Researcher: The target is an FCD domain-containing protein from Hyphomicrobiales.

Target sequence: MDDATHLIARKTVTMQVTERIRSMILSGELASGEKLKQEKLAARLGVSRVPVREALNQLEAEGLVKVEAHKGAVVSGVSIEALREMYELRALLEPWLIGIAIPAMQPDDFAAAEAILDQMLDKSTQTHWTRLNWAFHHALYTAADRPQTLDILEKLYINTYRHFPVPMRFTIGSEAMDAEHRRILKLCREGNVAEAQAFLKDHIMRGSVSLVERLQRAEPQD

Starting binder: GSEELRQLYIRKIRFALERAERKIRRLEARGDRGPAYDRVRELRDQLREALERLEASPEPDEEVVAEYMRLNLRLIAVQLDIPEEAIVRR

This is the structural model for those sequences.
């Protein structure tokens, strides 16, 4: 019997510092390869060095920070090869999933996917665009009933998005992106399995090319 | 037919329950028992209730499907750590 008493879980200082530094890395405020000096971060964030050290350990475990000889902790570099491999895995898994999903999709699956697309156009949701993008694709694949594969894909999407220098550089509500998503949804509604698989694969690979080009202009990986 | 549709939604709700339970386990493993934890447990309980209704009275109607649709959208939001209002159109 857990009455709960409406327990309000409070984030520890370490959790708050971790989230703040993660945001700074994902936004590009802390650049790839930048040295992460505990004293400077502590002063900048208005906390002692202990929660910063603990935050950096957690971020290292997440792959966003690494310790390099003679530099100490640094923001992990962008790996173009790893990014391409993540997209290649998506291009194998997602068309396979949508092929299973389409024959089993019902009106509620289409409605869920469309509701997410409508929110992706809303400027008030712009800071959530990358998560909404995964939510859209996830909604299409739910009918496939492959929860282990969906867990793998979620990790791939999260890891891909950590390479975005500024999430808002991929403008929420782009007409071209929205048109591609709505065409995928339309093909699913029509039961056009082969066309949906082919278009989805191309959509994923176009995303790979676009992101790699942006990273090479902003932050070449060598 | 209606029995085929009933079985389909039983599977959909069971899948949603598994998704909710997996999120609960991930949050517990991190020691995160905050609002998202409370919310996903609430959604799981509501999905379980919907499943029980569908199993006990096997006439799937628009009310049960509509309830599942509302719960599933909200579950997607909680699973992905986005505000529910970012998915619910209003």
């Amino acid at each position: 019997m857990d009455d709960a008493t409406h327990l309000i879980a409070r984030k520890t200082v370490t959790m708050q510092v971790t989230e703040r530094i993660r945001s700074m890395i994902l936004s590009g405020e802390l650049a790839s390869g930048e040295k992460l000096k505990q004293e400077k971060l502590a002063a900048r964030l208005g906390v002692s060095r202990v929660p910063v050290r603990e935050a950096l350990n957690q971020l290292e475990a997440e792959g966003l920070v690494k310790v390099e000889a003679h530099k100490g902790a640094v923001v992990s570099g962008v790996s173009i090869e790893a990014l391409r491999e993540m997209y290649e895995l998506r291009a194998l898994l997602e068309p396979w999933l949508i092929g299973i999903a389409i024959p089993a999709m019902q009106p509620d699956d289409f409605a869920a996917a469309e509701a997410i697309l409508d929110q992706m156009l809303d400027k008030s949701t712009q800071t959530h665009w990358t998560r909404l993008n995964w939510a859209f694709h996830h909604a299409l694949y739910t009918a496939a009933d492959r929860p282990q594969t969906l867990d793998i894909l979620e990790k791939l999407y999260i890891n891909t998005y950590r390479h975005f220098p500024v999430p808002m550089r991929f403008t929420i509500g782009s007409e071209a992106m929205d048109a591609e998503h709505r065409r995928i949804l339309k093909l699913c509604r029509e039961g056009n399995v082969a066309e949906a698989q082919a278009f989805l694969k191309d959509h994923i690979m176009r995303g790979s090319v676009s992101l790699v080009e942006r990273l090479q202009r902003a932050e070449p990986q060598d | 037919g209606s029995e085929e549709l009933r079985q389909l939604y039983i599977r959909k709700i069971r899948f949603a329950l598994e998704r909710a339970e997996r999120k609960i386990r991930r949050l517990e493993a991190r020691g995160d028992r905050g609002p998202a934890y409370d919310r996903v447990r609430e959604l799981r309980d509501q999905l379980r209730e919907a499943l029980e209704r569908l199993e006990a009275s096997p006439e799937p109607d628009e009310e049960v499907v509509a309830e599942y649709m509302r719960l599933n959208l909200r579950l997607i939001a909680v699973q992905l750590d986005i505000p529910e209002e970012a998915i619910v159109r209003r």

Modeller: All structures here are modelled, and the binding effects are computed from them rather than measured.

Researcher: What happens with Leu80 to Phe, in the binder's third helix?

Modeller: Predicted affinity rises sharply, and this mutant becomes the baseline. Both side chains rest on the target's Trp134 and Ala135. Phe gives up Leu's contact with target Glu154, and the neighboring binder loop loses contact with target Arg131 and His128. The larger aromatic ring probably fits this patch well enough to outweigh those losses.

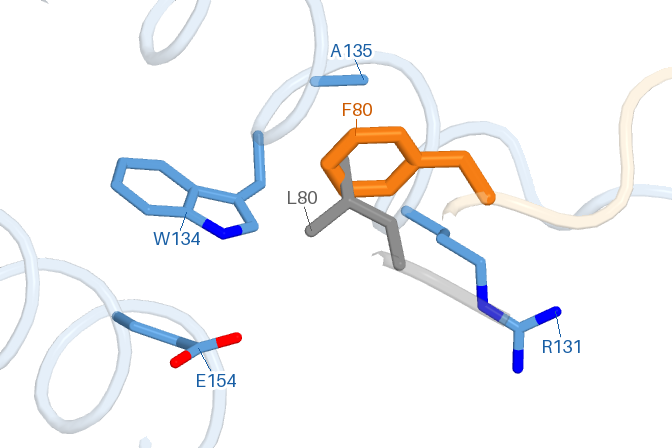
Leu80 to Phe beside target Trp134 and Ala135, with the old side chain gray, the new one orange and target residues blue. These views use one predicted model apiece and draw its polar contacts as dashes; some don't hold up in repeat predictions, and the text doesn't count them.

Researcher: And Arg30 to Glu, in the first helix?

Modeller: It ranks about the same, so the baseline stays. Arg only grazes target Met15 and Glu finds no lasting partner, so reversing the charge seems to disturb little.

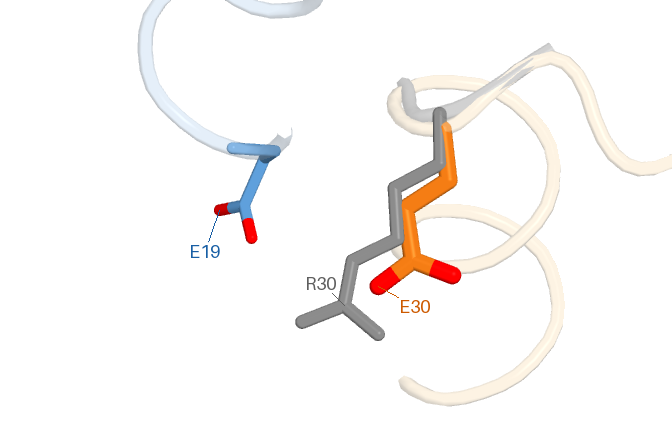
Arg30 to Glu near target Glu19, with the old binder laid onto the new pose.

Researcher: What about Phe80 to Met, together with the loop swaps Gly31 to Ile and Arg33 to Ile?

Modeller: That mutant is predicted to bind much more weakly. Ile31 lies against target Ile8, Ile33 brushes the same region, and the binder shifts position. Met80 still reaches target Trp134 and Ala135 and adds His138. Losing the ring is a plausible cost, but the loop swaps could also be responsible.

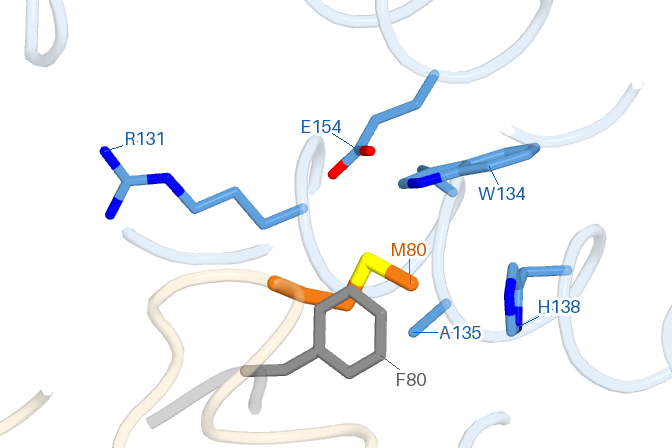
Phe80 to Met beside target Trp134, Ala135 and His138.

Researcher: How do Met69 to Lys in the third helix, Asp81 to Glu in the following loop, and Ile87 to Leu in the fourth helix fare together?

Modeller: They are favored by the calculation, and all three join the baseline. Lys69 lies against target Asp108, as Met did. The longer Glu81 forms a salt bridge with target Arg131, which Asp hardly reached, and Leu87 settles onto target Ala115 and Ile116, which Ile only skimmed. Any of these could contribute.

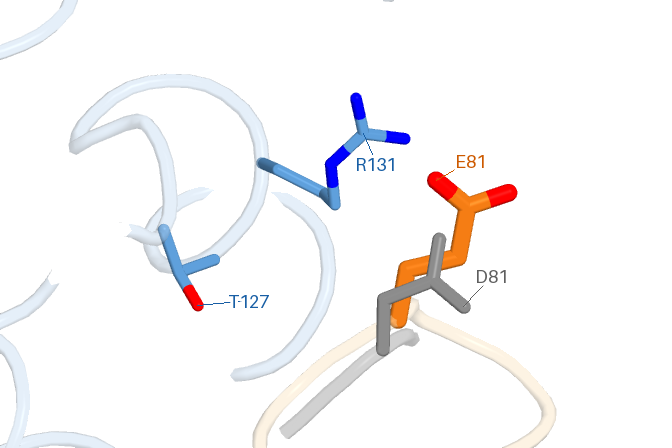
Asp81 to Glu near target Thr127 and Arg131.

Researcher: What does Leu73 to Ser do, in the third helix?

Modeller: Predicted affinity falls steeply. Leu covers target Ala112, a small nonpolar helix residue. The mutant has no reliable modelled placement, so its contacts are unknown, but a short polar side chain would presumably leave that spot uncovered.

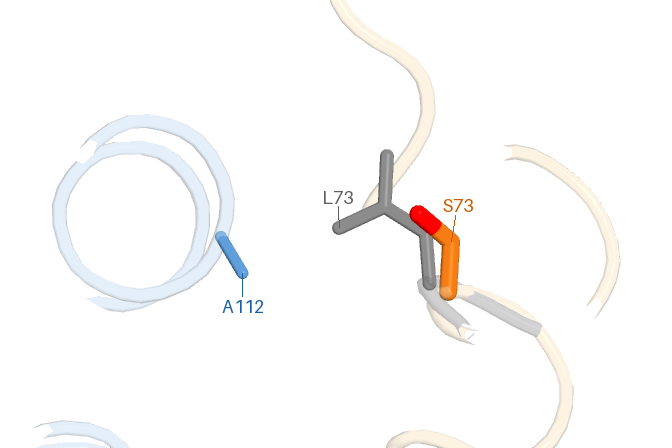
Leu73 to Ser by target Ala112.

Researcher: Suppose Arg11 to Ile and Arg26 to Asp, in the first helix, come with Asp32 to His in the loop.

Modeller: The combination ranks far worse. Ile11 loses a faint contact with target Asp145, Asp26 loses the salt bridge to target Glu154, and position 32 moves from target Met15 to Glu19. Binder Phe15 also leaves target Thr142 and Pro147 for Asp145. Placing an acid near an acidic surface may hurt, though no swap is isolated here.

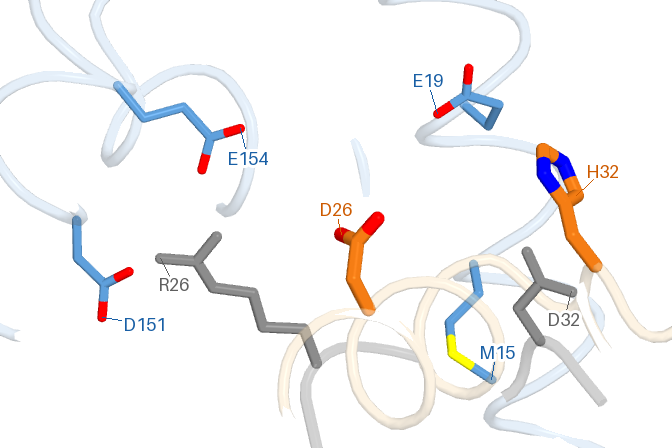
Asp32 to His and Arg26 to Asp, with target Met15, Glu19, Asp151 and Glu154.

Researcher: And Gly31 to Leu alone, in that loop?

Modeller: Predicted binding is essentially unchanged, and Gly stays. Its glancing contact with target Met15 disappears, and the added nonpolar side chain finds nothing steady to rest on.

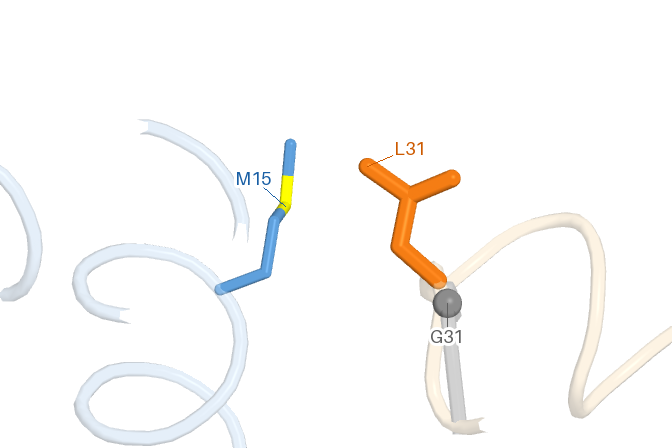
Gly31 to Leu near target Met15.

Researcher: What about Ile82 to Pro, in the loop after the third helix?

Modeller: It is computed to be highly unfavorable. Ile makes a hydrophobic contact with target Leu132, whereas the mutant cannot be placed with confidence. Proline has less reach and restricts the backbone, and either could upset this loop.

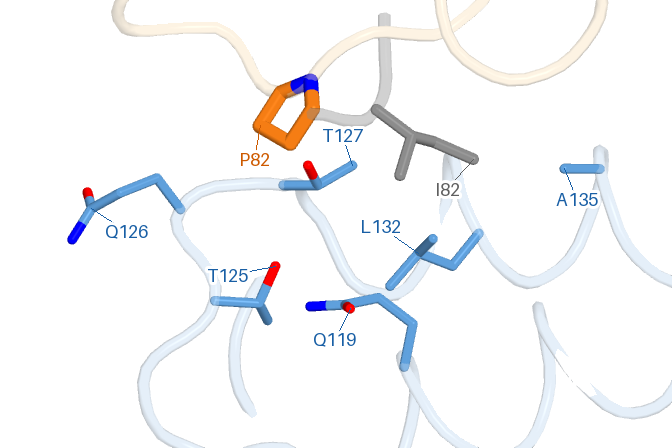
Ile82 to Pro near target Thr127 and Leu132, with the mutant laid onto the earlier pose.

Researcher: How about combining Lys12 to Asn and Arg30 to Ile, in the first helix, with Leu73 to Val?

Modeller: The calculation strongly disfavors it, and no dependable bound arrangement emerges. Binder Lys12 forms salt bridges with target Asp108 and Asp109, which neutral Asn cannot do, and Val has less reach toward target Ala112 than Leu. These seem likelier causes than losing Arg30's slight contact with target Met15, but the effects cannot be separated.

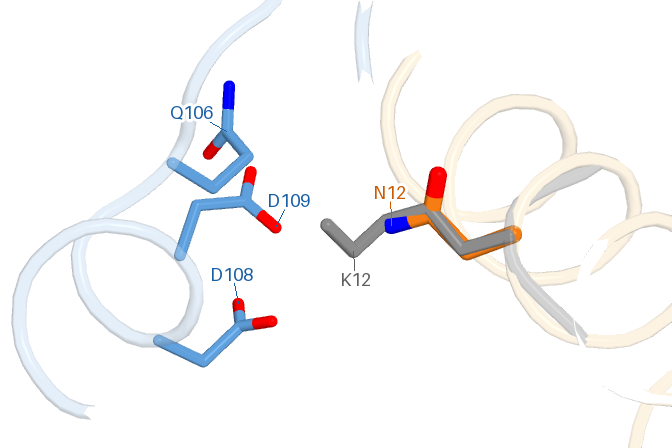
Lys12 to Asn by target Gln106, Asp108 and Asp109, with the mutant superimposed on the earlier pose.

Researcher: What happens with Lys69 to Ala?

Modeller: It is predicted to bind more tightly and becomes the baseline. Lys lies against target Asp108 without forming a salt bridge, while Ala scarcely meets it. Elsewhere, binder Arg19 gains contact with target His138. Trimming the side chain may let the binder settle more comfortably.

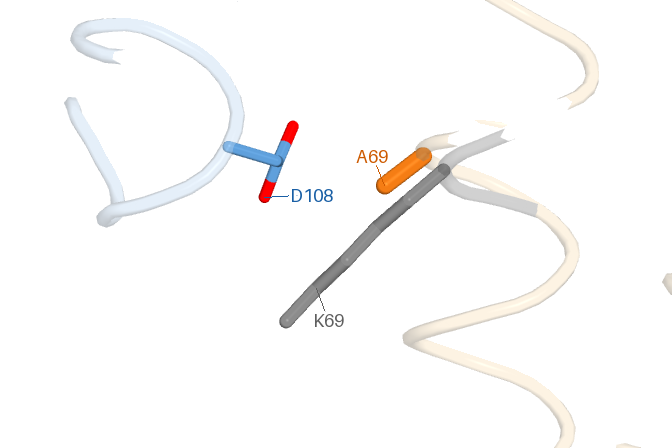
Lys69 to Ala beside target Asp108.

Researcher: And Leu8 to Trp, in the first helix?

Modeller: It ranks level with the baseline, so Leu stays. Leu rests on target Gln106. Trp instead meets target Ala104, Ala143 and Asp145 and hydrogen-bonds to the Ala104 backbone, while binder Arg11 gains a salt bridge to Asp145. The contacts do not explain why these additions bring no predicted gain.

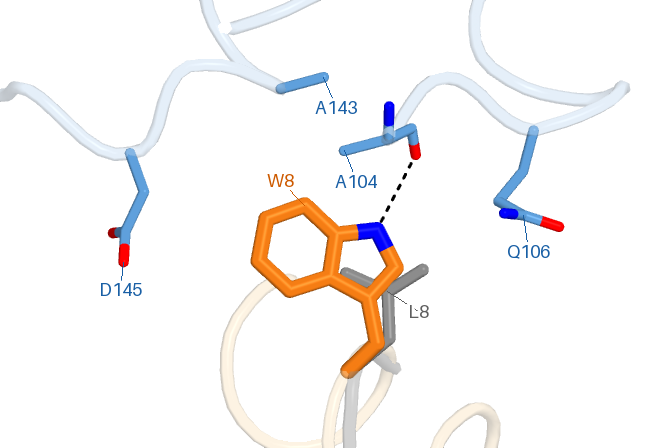
Leu8 to Trp among target Ala104, Gln106, Ala143 and Asp145.

Researcher: What does Arg19 to His do, further along that helix?

Modeller: Predicted affinity falls. Arg lies against target His138, which the replacement only just reaches. The length of the Arg side chain probably matters here.

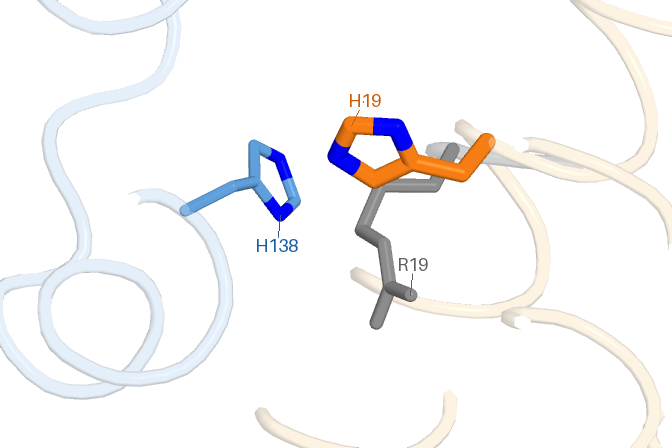
Arg19 to His near target His138.

Researcher: And Arg22 to Ala, one turn along?

Modeller: It is computed to be about neutral, and Arg stays. The salt bridge to target Asp151 disappears with nothing replacing it. That pairing apparently adds little, perhaps because water competes for both charges.

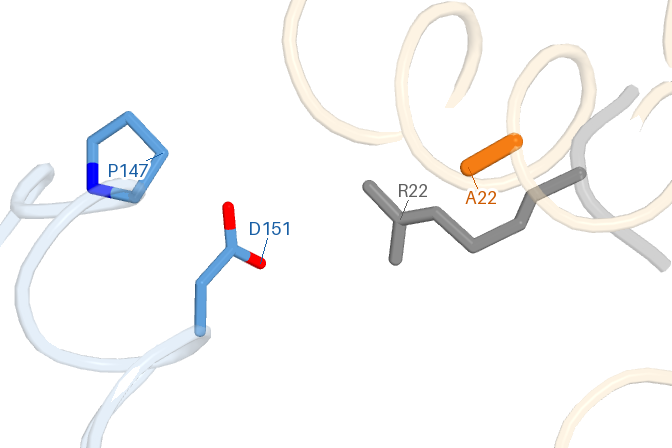
Arg22 to Ala near target Pro147 and Asp151.

Researcher: How does Tyr68 to Val fare, in the third helix?

Modeller: It ranks worse. Tyr leans on target Asp108, and the shorter Val has no stable target contact. Binder Ala69 now meets Asp108 more fully, but apparently cannot make up for the ring.

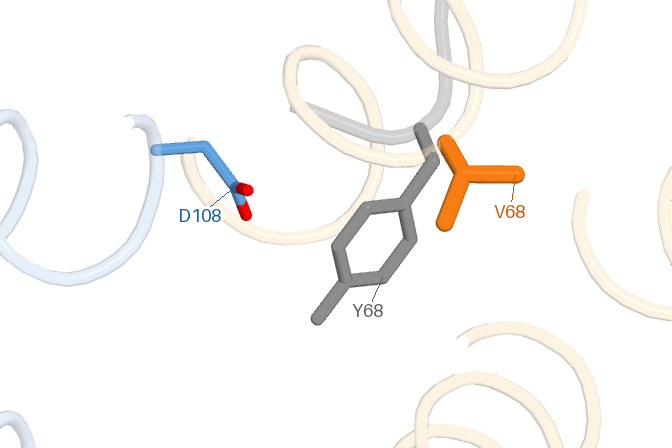
Tyr68 to Val beside target Asp108.

Researcher: What about Leu8 to Phe, Arg22 to Val and Phe80 to Val together?

Modeller: That mutant is predicted to bind far more weakly, and its placement is too uncertain to read contacts from. In the baseline, Leu8 meets target Gln106, Arg22 pairs with target Asp151, and Phe80 covers target Trp134, Ala135 and His138. Positions 8 and 22 each tolerate a different single swap, so losing Phe80 is the main suspect, although Val's poor helix propensity could also matter at 22.

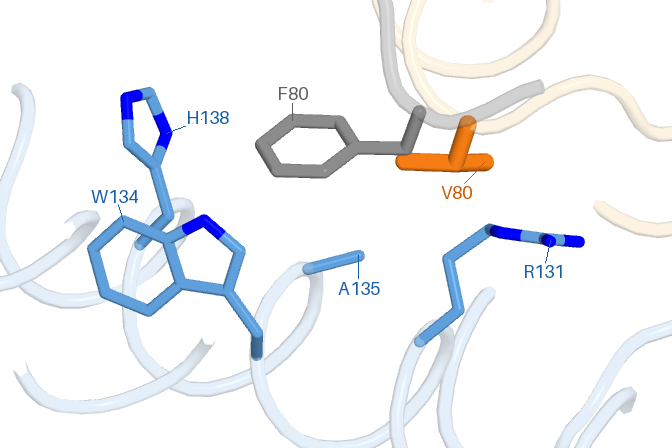
Phe80 to Val by target Trp134, Ala135 and His138, with the mutant laid onto the earlier pose.

Researcher: Which design ranks best overall?

Modeller: The one carrying Leu80 to Phe, Asp81 to Glu, Ile87 to Leu and Met69 to Ala, by way of Lys. It ranks far better than the start, and its interface is predicted with confidence.

Its sequence: GSEELRQLYIRKIRFALERAERKIRRLEARGDRGPAYDRVRELRDQLREALERLEASPEPDEEVVAEYARLNLRLIAVQFEIPEEALVRR

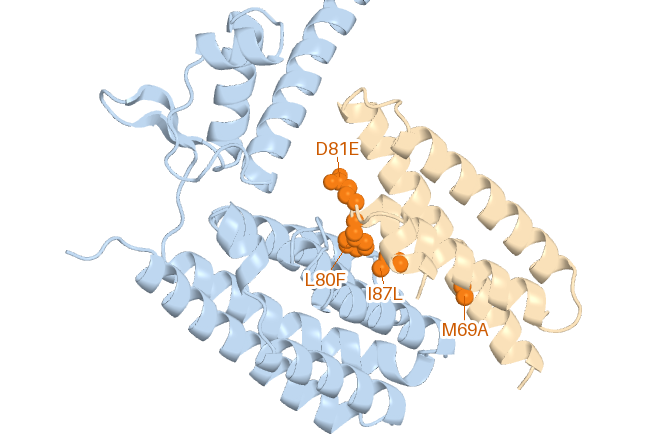
The whole final complex, with the target pale blue, the binder pale orange and side chains that differ from the start as orange spheres.

Researcher: So what does this target want from a binder?

Modeller: The predictions favor substantial nonpolar side chains against its helices. The clearest cases are binder Phe80 on target Trp134, Ala135 and His138, Leu73 on target Ala112, and Ile82 on target Leu132. They also favor a long side chain at 19, Arg reaching target His138, and a large Tyr68 beside a small Ala69 near target Asp108.

Binder Glu81 by target Arg131 and Leu87 on target Ala115 and Ile116 are supported only through combined swaps. So are the salt bridges from binder Lys12 to target Asp108 and Asp109, and from binder Arg26 to target Glu154. Binder Tyr9 and Phe15 also sit in the modelled interface, but no swap tests them.

The calculation disfavors Ser at 73, Pro at 82, His at 19 and Val at 68, along with the combinations that remove the ring at 80. Single swaps at 8, 22, 30 and 31 make little predicted difference, so a contact gained or lost is not enough by itself to judge a design.